The target was a DUF1059 domain-containing protein from Chloroflexota, or possibly one domain of it: MVRFVRCNALLSLALDASGKGCRYVAKGDSDDDVLKDMSSHLESVHGVDPSGQKETILASTKTHGS

The starting binder was a 117-residue nanobody: QVQLVESGGGLVQAGDSLRLSCAASGRTDSILMMGWFRQAPGKERERVASINSYGTRIDYADSVKGRFTISRDNAKRTLYLQMNTLKPEDTAVYYCAADVSLLRMYWGQGTQVTVSS

A model of the two together, with the target as the first chain:
């Protein structure tokens, strides 16, 4: 069962290198894996500190096919 | 709660420059990213530029790279868009926007920029 969350669903201003909305999807078998994946992406790619936002990331995480 | 107010729009000729300002007030400590969008009549709103709260990550739409510069002044809590070498295609209402905590985006009222040939 794959859990996921989309960057642009969380952070509407996030752009990719071509200036389009960011298309990154954090995926994992657990919510903890998704949280780690998205937190790393937000910080390293967009320079956004994910501290204090982790509950929001988890609450927005969905199961694939649901 | 964040309030955003744009200024600096106007009517100019092709080749001119304008600088847009966006004053942020309220709970500005929680802003994660700010940016500019624009919407021309009959078109969908499009992304123009974004900057993270630290000023270390800046992105531009391809259509404005090399002509527009986004910047911010933390002391004044103000976001800027310097628009150089303006073209008629840049005509739009320009909106300031802020991502405040994830899932929370605020918009300004917009400022009109009109570029005549």
């Amino acid at each position: 069962m794959v859990r996921f969350v989309r960057c642009n669903a969380l952070l509407s201003l996030a752009l990719d290198a071509s200036g389009k909305g960011c298309r990154y999807v954090a995926k994992g078998d657990s919510d903890d894996d998704v949280l780690k994946d998205m937190s790393s992406h937000l910080e390293s790619v967009h320079g956004v500190d994910p501290s204090g936002q982790k509950e929001t990331i988890l609450a927005s995480t969905k199961t694939h096919g649901s | 709660q964040v309030q955003l107010v744009e200024s600096g729009g106007g009517l100019v000729q092709a080749g001119d420059s304008l600088r847009l300002s966006c004053a942020a007030s309220g709970r500005t400590d929680s802003i994660l990213m700010m940016g500019w969008f624009r919407q021309a009549p009959g078109k969908e709103r499009e992304r123009v530029a974004s900057i993270n709260s630290y000023g270390t990550r800046i992105d531009y739409a391809d259509s404005v790279k090399g002509r527009f510069t986004i910047s911010r002044d933390n002391a004044k809590r103000t976001l800027y868009l310097q628009m150089n070498t303006l073209k008629p295609e840049d005509t739009a209402v320009y909106y300031c926007a802020a991502d405040v905590s994830l899932l929370r985006m605020y918009w300004g009222q917009g400022t009109q920029v009109t570029v005549s040939s």

Numbering is sequential along each chain, with no antibody scheme. The site centred on the target loop from L11 to G21, which presented L11, L13 and L15, together with the helical residues just before it and the stretch from L42 to S60. The nanobody's CDR1 lay against target L11, L13 and V48, its CDR2 against target L15 and V45 to G47, and its CDR3 against target L10 to L13 and the helix carrying Q53. Framework residues, including F37 and R47, also met the loop.

All structures and binding effects here were computed, and no nanobody was made or assayed. Each variant was built on, and compared with, the best design so far, called the template.

## L103V

L103V, in CDR3, left computed binding essentially unchanged. Valine, like leucine, rested against target L10 and T56 and kept the main-chain hydrogen bond with L10. Elsewhere, binder R47 lost its hydrogen bond to target N8. Because the bond at position 103 used only backbone atoms, a shorter side chain probably gave up little. The starting design remained the template.

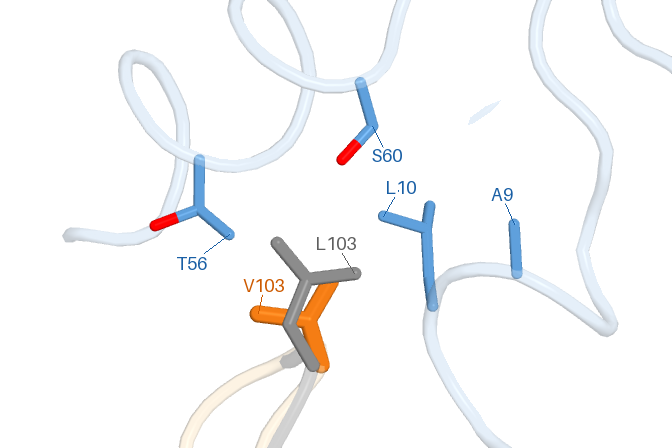
L103V is shown with the old side chain in gray, the new one in orange, and target A9, L10, T56 and S60 in blue. Here and below, any dashes link polar atoms that lie close in one sampled model; the text follows the consensus of the predictions, so the two can differ.

## M33Q

M33Q, in CDR1, gave a poorer predicted binder and was dropped. Methionine had sat among target L11, L13 and V48, whereas the glutamine could not be placed reliably. A polar amide would plausibly be a poor match for those aliphatic neighbours, although that inference rests on the old contacts alone.

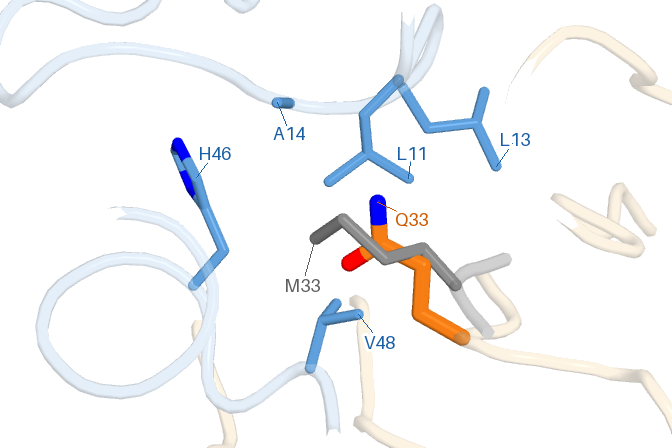
M33Q is shown with target L11, L13, A14, H46 and V48.

## L32M

With L32M, also in CDR1, the design performed about as well as the template in silico. Leucine had touched target L11 and V48. Methionine kept V48 but exchanged L11 for Q53, while binder L102 picked up target L42. This looked like an even trade between hydrophobic side chains of similar size, and leucine stayed.

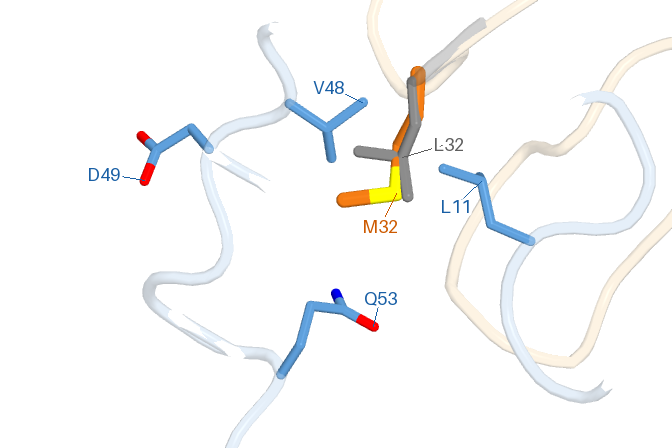
L32M appears beside target L11, V48, D49 and Q53.

## R57Y and S101W

Combining R57Y in CDR2 with S101W in CDR3 sent computed binding down. Arginine had hydrogen-bonded to the backbone of target V45 and leaned on H46, while serine had only grazed target Q53. Neither aromatic replacement had a dependable modelled position. Losing the arginine or adding bulk could each have been responsible, and neither mutation was kept.

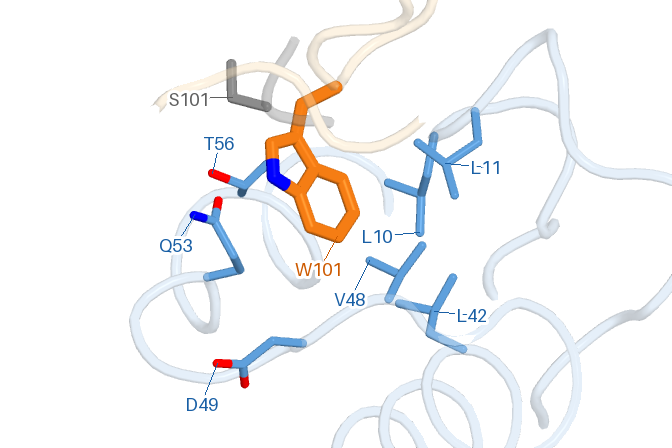
S101W is shown among target L10, L11, L42, V48, D49, Q53 and T56.

## D59Y

D59Y, in CDR2, produced a better predicted binder and became the template. Aspartate had contacted only target L15. Tyrosine extended along target L15, D16 and A17 and hydrogen-bonded to the backbone of V45, bridging separate segments of the site, although binder D62 lost contact with target S18. The gain may have come from a neutral side chain that could bond to the target's main chain, and from removing a negative charge near target D16.

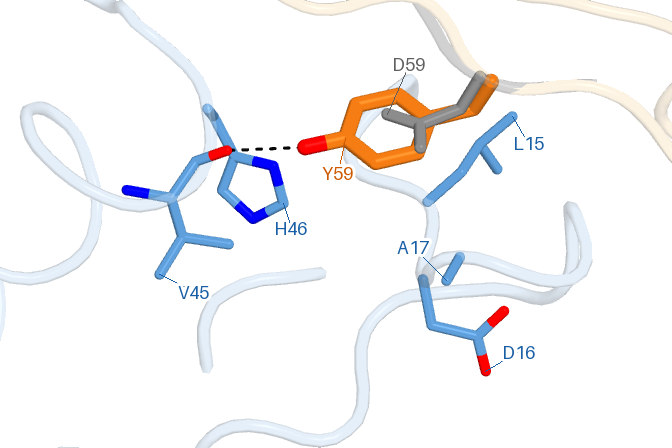
D59Y is shown with target L15, D16, A17, V45 and H46.

## M33L and M105P

The pair M33L, in CDR1, and M105P, in CDR3, outperformed the template in silico, and both were carried forward. Position 33 shifted from target L11 and L13 to L13 and A14, while proline kept the methionine's contact with target L13 but gave up S12. Binder A97 and W107 also closed onto target L13. Against that, binder R57 lost its hydrogen bond to the target V45 backbone, and binder D99 lost both its bond and its packing with target S12. Fuller enclosure of L13 may have outweighed these losses, but the credit cannot be assigned to either mutation alone.

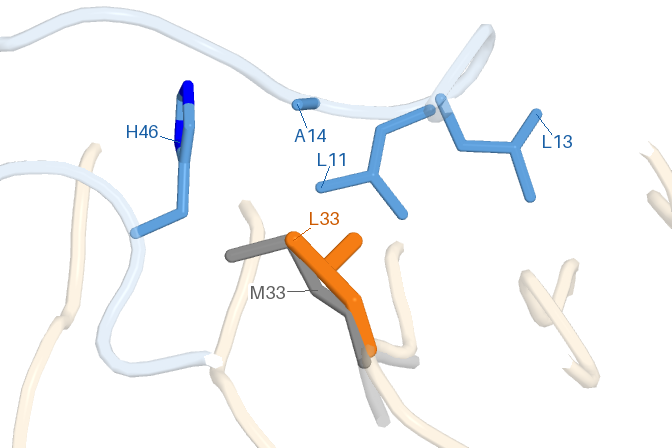
M33L is drawn with target L11, L13, A14 and H46.

## R57E

R57E, in CDR2, was expected to reduce affinity and was discarded. In this template, arginine hydrogen-bonded to the backbone of target S44 and lay against V45 and H46. Glutamate preserved the packing but lost the bond. These target residues end a helix, where exposed carbonyls generally favor a positive hydrogen-bond donor, so a carboxylate was probably ill suited.

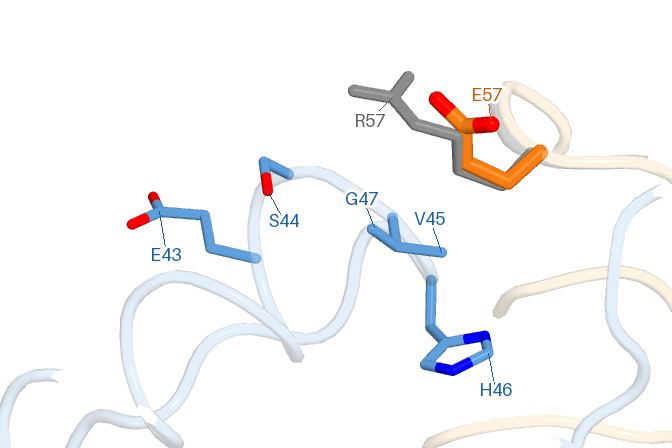
R57E is shown beside target E43, S44, V45, H46 and G47.

## S101T

S101T, in CDR3, made no appreciable difference to predicted binding. Threonine merely brushed target Q53, as serine had. The added methyl group apparently found little to engage at this edge of the interface, and the template kept its serine.

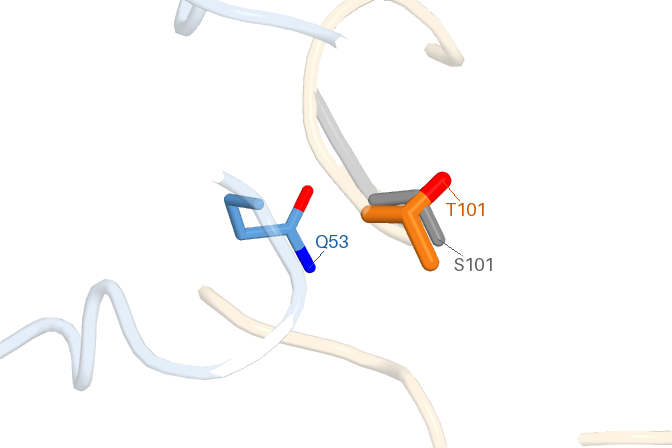
S101T is shown next to target Q53.

## Y59N

Y59N, in CDR2, was about level with the template by the score. Asparagine still touched target L15 and D16 but no longer reached A17, and it hydrogen-bonded to the backbone of L15 instead of V45. This suggested that the aromatic ring was dispensable as long as a neutral side chain found a main-chain partner. Tyrosine was retained.

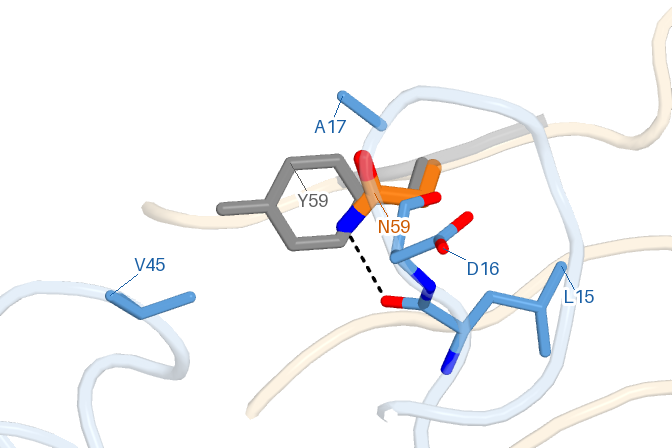
Y59N appears with target L15, D16, A17 and V45.

## L103Q

Computed binding held steady with L103Q, in CDR3. Glutamine maintained the main-chain bond with target L10 and the contacts with L10 and T56, and added a hydrogen bond to target S60. Meanwhile, binder L33 traded target L13 for V48. The new bond may only have repaid the cost of taking the amide out of water, and the mutation was not adopted.

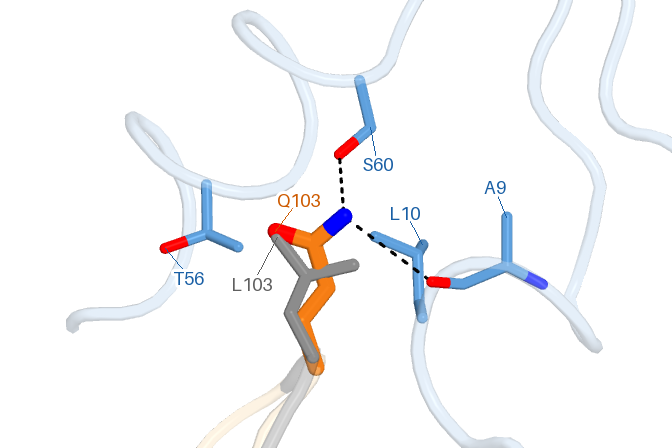
L103Q is drawn beside target A9, L10, T56 and S60.

## L102I

L102I, in CDR3, underperformed in silico and was set aside. Leucine had nestled among target L10, L11, L42, Q53, T56 and I57, with its backbone hydrogen-bonded to Q53. Isoleucine touched only L10, Q53 and T56 and lacked that bond, though binder D99 regained its bond to the target S12 backbone. Since the side chains are isomers, shape was the likely cause: branching closer to the main chain seemed to keep isoleucine from filling the pocket.

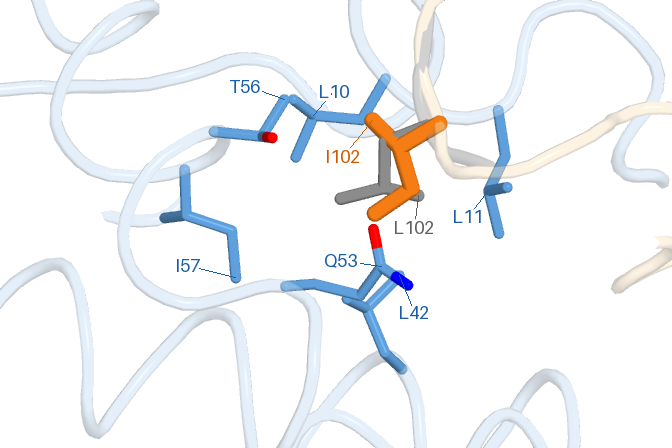
L102I is shown among target L10, L11, L42, Q53, T56 and I57.

## D99M

D99M, in CDR3, gave a far better predicted binder and became the template. Aspartate had lain against target L11 and L13 and hydrogen-bonded to the L13 backbone. Methionine gave up the bond and kept both neighbours. Elsewhere, binder R47 gained a hydrogen bond to target N8, and binder S50 switched from packing against target L15 to bonding with its backbone. Holding a carboxylate between leucines probably carried a desolvation cost that its hydrogen bond could not repay, whereas a flexible nonpolar chain suited those surroundings.

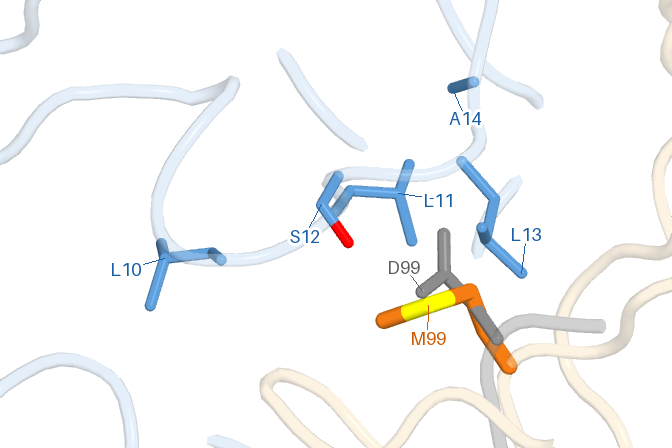
D99M is shown with target L10, L11, S12, L13 and A14.

## Y59H

Y59H, in CDR2, was inferior by the score, so tyrosine stayed. Histidine covered the same target residues, L15, D16 and A17, but made no hydrogen bond to the V45 backbone. Binder S50 regained contact with target L15. Taken with the tolerated asparagine, which had found another backbone partner, this pointed to the hydrogen bond mattering more than the presence of a ring.

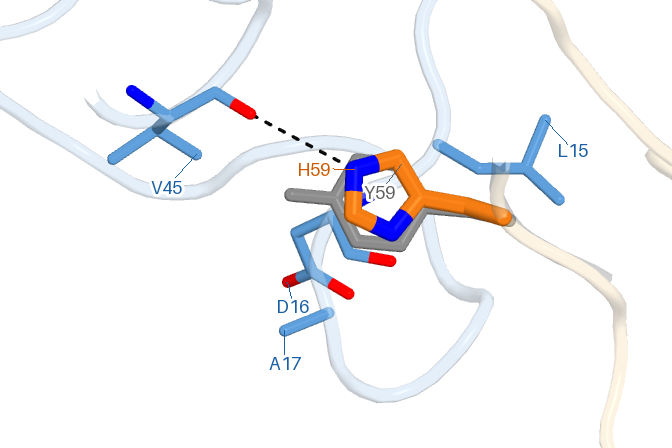
Y59H is drawn with target L15, D16, A17 and V45.

## L33I

L33I, in CDR1, was expected to leave affinity about the same and was not taken up. Leucine had contacted target L11, L13 and A14, and isoleucine kept L11 and A14. Losing target L13 may have mattered little because other binder residues still surrounded it. Unlike position 102, this position seemed to accept either branching pattern.

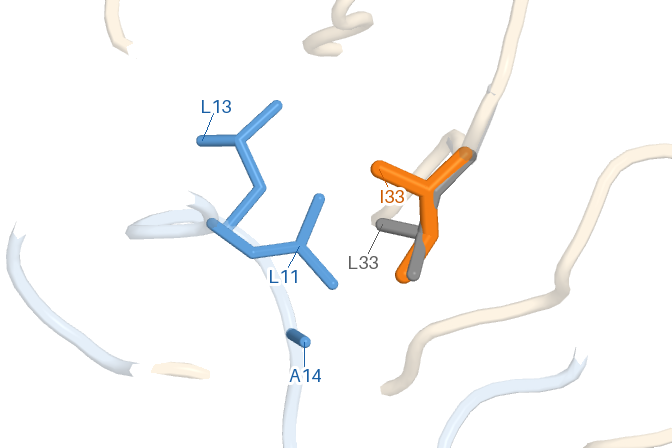
L33I appears beside target L11, L13 and A14.

## N52Q

Computed binding fell sharply with N52Q, in CDR2, and the template was unchanged. Asparagine had rested on target G47 and hydrogen-bonded to its backbone. Glutamine left G47 and bonded instead to target H46 and the L15 backbone. At the same time, binder R47 lost its bond to target N8, binder S50 its bond to target L15, and binder A97 its contact with target L13. The extra methylene apparently redirected the amide and unsettled the wider interface.

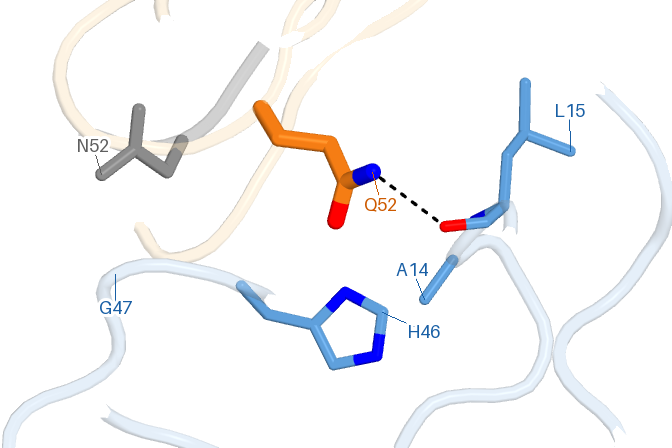
N52Q is shown with target A14, L15, H46 and G47.

## A97Y

A97Y, at the base of CDR3, made a much poorer predicted binder and was rejected. Tyrosine kept alanine's contact with target L13 and added a hydrogen bond to its backbone, but binder L33 lost its own contact with that leucine. The bonds from binder R47 and S50 to target N8 and L15 also disappeared, although S50 gained packing against target L15 and binder L102 against target T56. The large ring probably crowded a space that was already well filled.

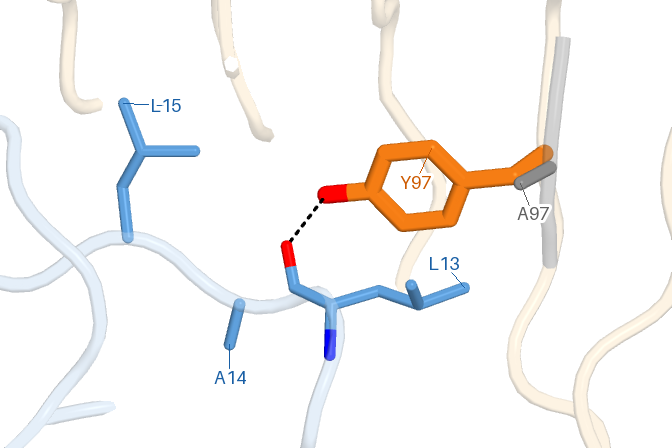
A97Y is drawn next to target L13, A14 and L15.

## L32F

L32F, in CDR1, underperformed the template in silico and was not kept. Leucine by now touched only target V48. Phenylalanine reached target L11 as well, but binder L102 lost its contact with L11. The ring may have competed with CDR3 for that surface, a problem the slimmer methionine had not shown.

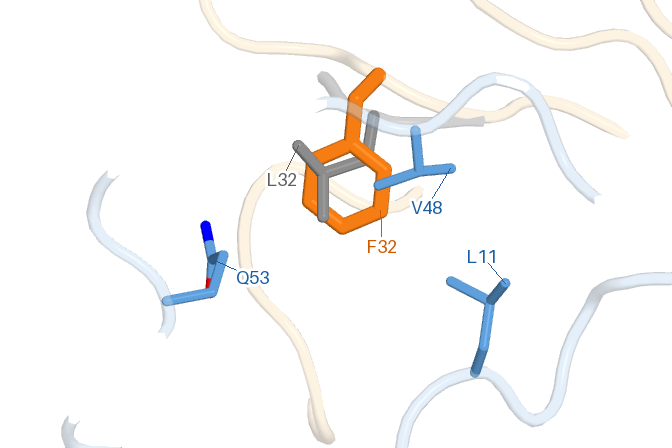
L32F is shown with target L11, V48 and Q53.

## R57P and Y59I

Together, R57P and Y59I, both in CDR2, were far inferior by the score, and neither was retained. Proline touched only target H46, losing arginine's contact with V45 and its bond to the S44 backbone. Isoleucine kept target L15 and D16 but lost A17 and the bond to the V45 backbone. Binder Y54 gained a hydrogen bond to target E43 and contact with G47, while binder R47 and S50 lost their bonds to target N8 and L15. Neither new side chain can donate a hydrogen bond, and proline may also have strained the backbone, but their separate effects were not resolved.

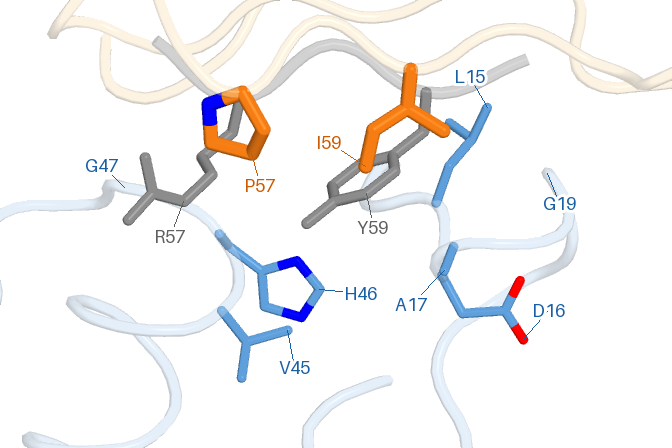
Y59I and R57P are shown with target L15, D16, A17, G19, V45, H46 and G47.

## The final design

The best design carried M33L, D59Y, D99M and M105P, and was a far better predicted binder than the start, with a confidently modelled interface. Its sequence was: QVQLVESGGGLVQAGDSLRLSCAASGRTDSILLMGWFRQAPGKERERVASINSYGTRIYYADSVKGRFTISRDNAKRTLYLQMNTLKPEDTAVYYCAAMVSLLRPYWGQGTQVTVSS

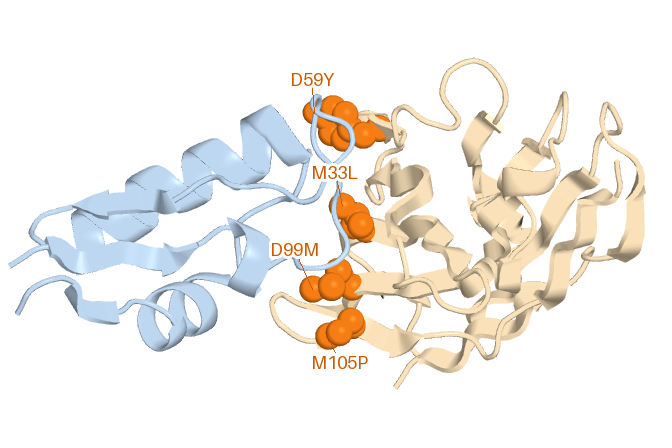
The whole final complex is shown with the target in pale blue, the binder in pale orange, and the side chains that differ from the start as orange spheres.

The predictions favored a close-fitting nonpolar surface around target L11 and L13. Binder L33 and M99 touched both, and F37, A97, P105 and W107 completed the enclosure of L13. Methionine was strongly preferred to aspartate at 99, and alanine to tyrosine at 97, while position 33 accepted aliphatic side chains but fared worse with glutamine. Leucine was favored over isoleucine at 102, beside target L10, L11, Q53 and I57, and leucine or methionine over phenylalanine at 32.

Around that core, the predictions favored CDR2 side chains able to hydrogen-bond to the target's backbone: asparagine at 52 for target G47, arginine at 57 for target S44, and tyrosine or asparagine at 59 for target V45 or L15. Binder position 103 was permissive, and 101 tolerated threonine. The changes to avoid were acidic residues at 57, 59 and 99, added bulk at 32 and 97, and a longer amide at 52. A new hydrogen bond was not enough to raise predicted affinity when the surrounding fit suffered.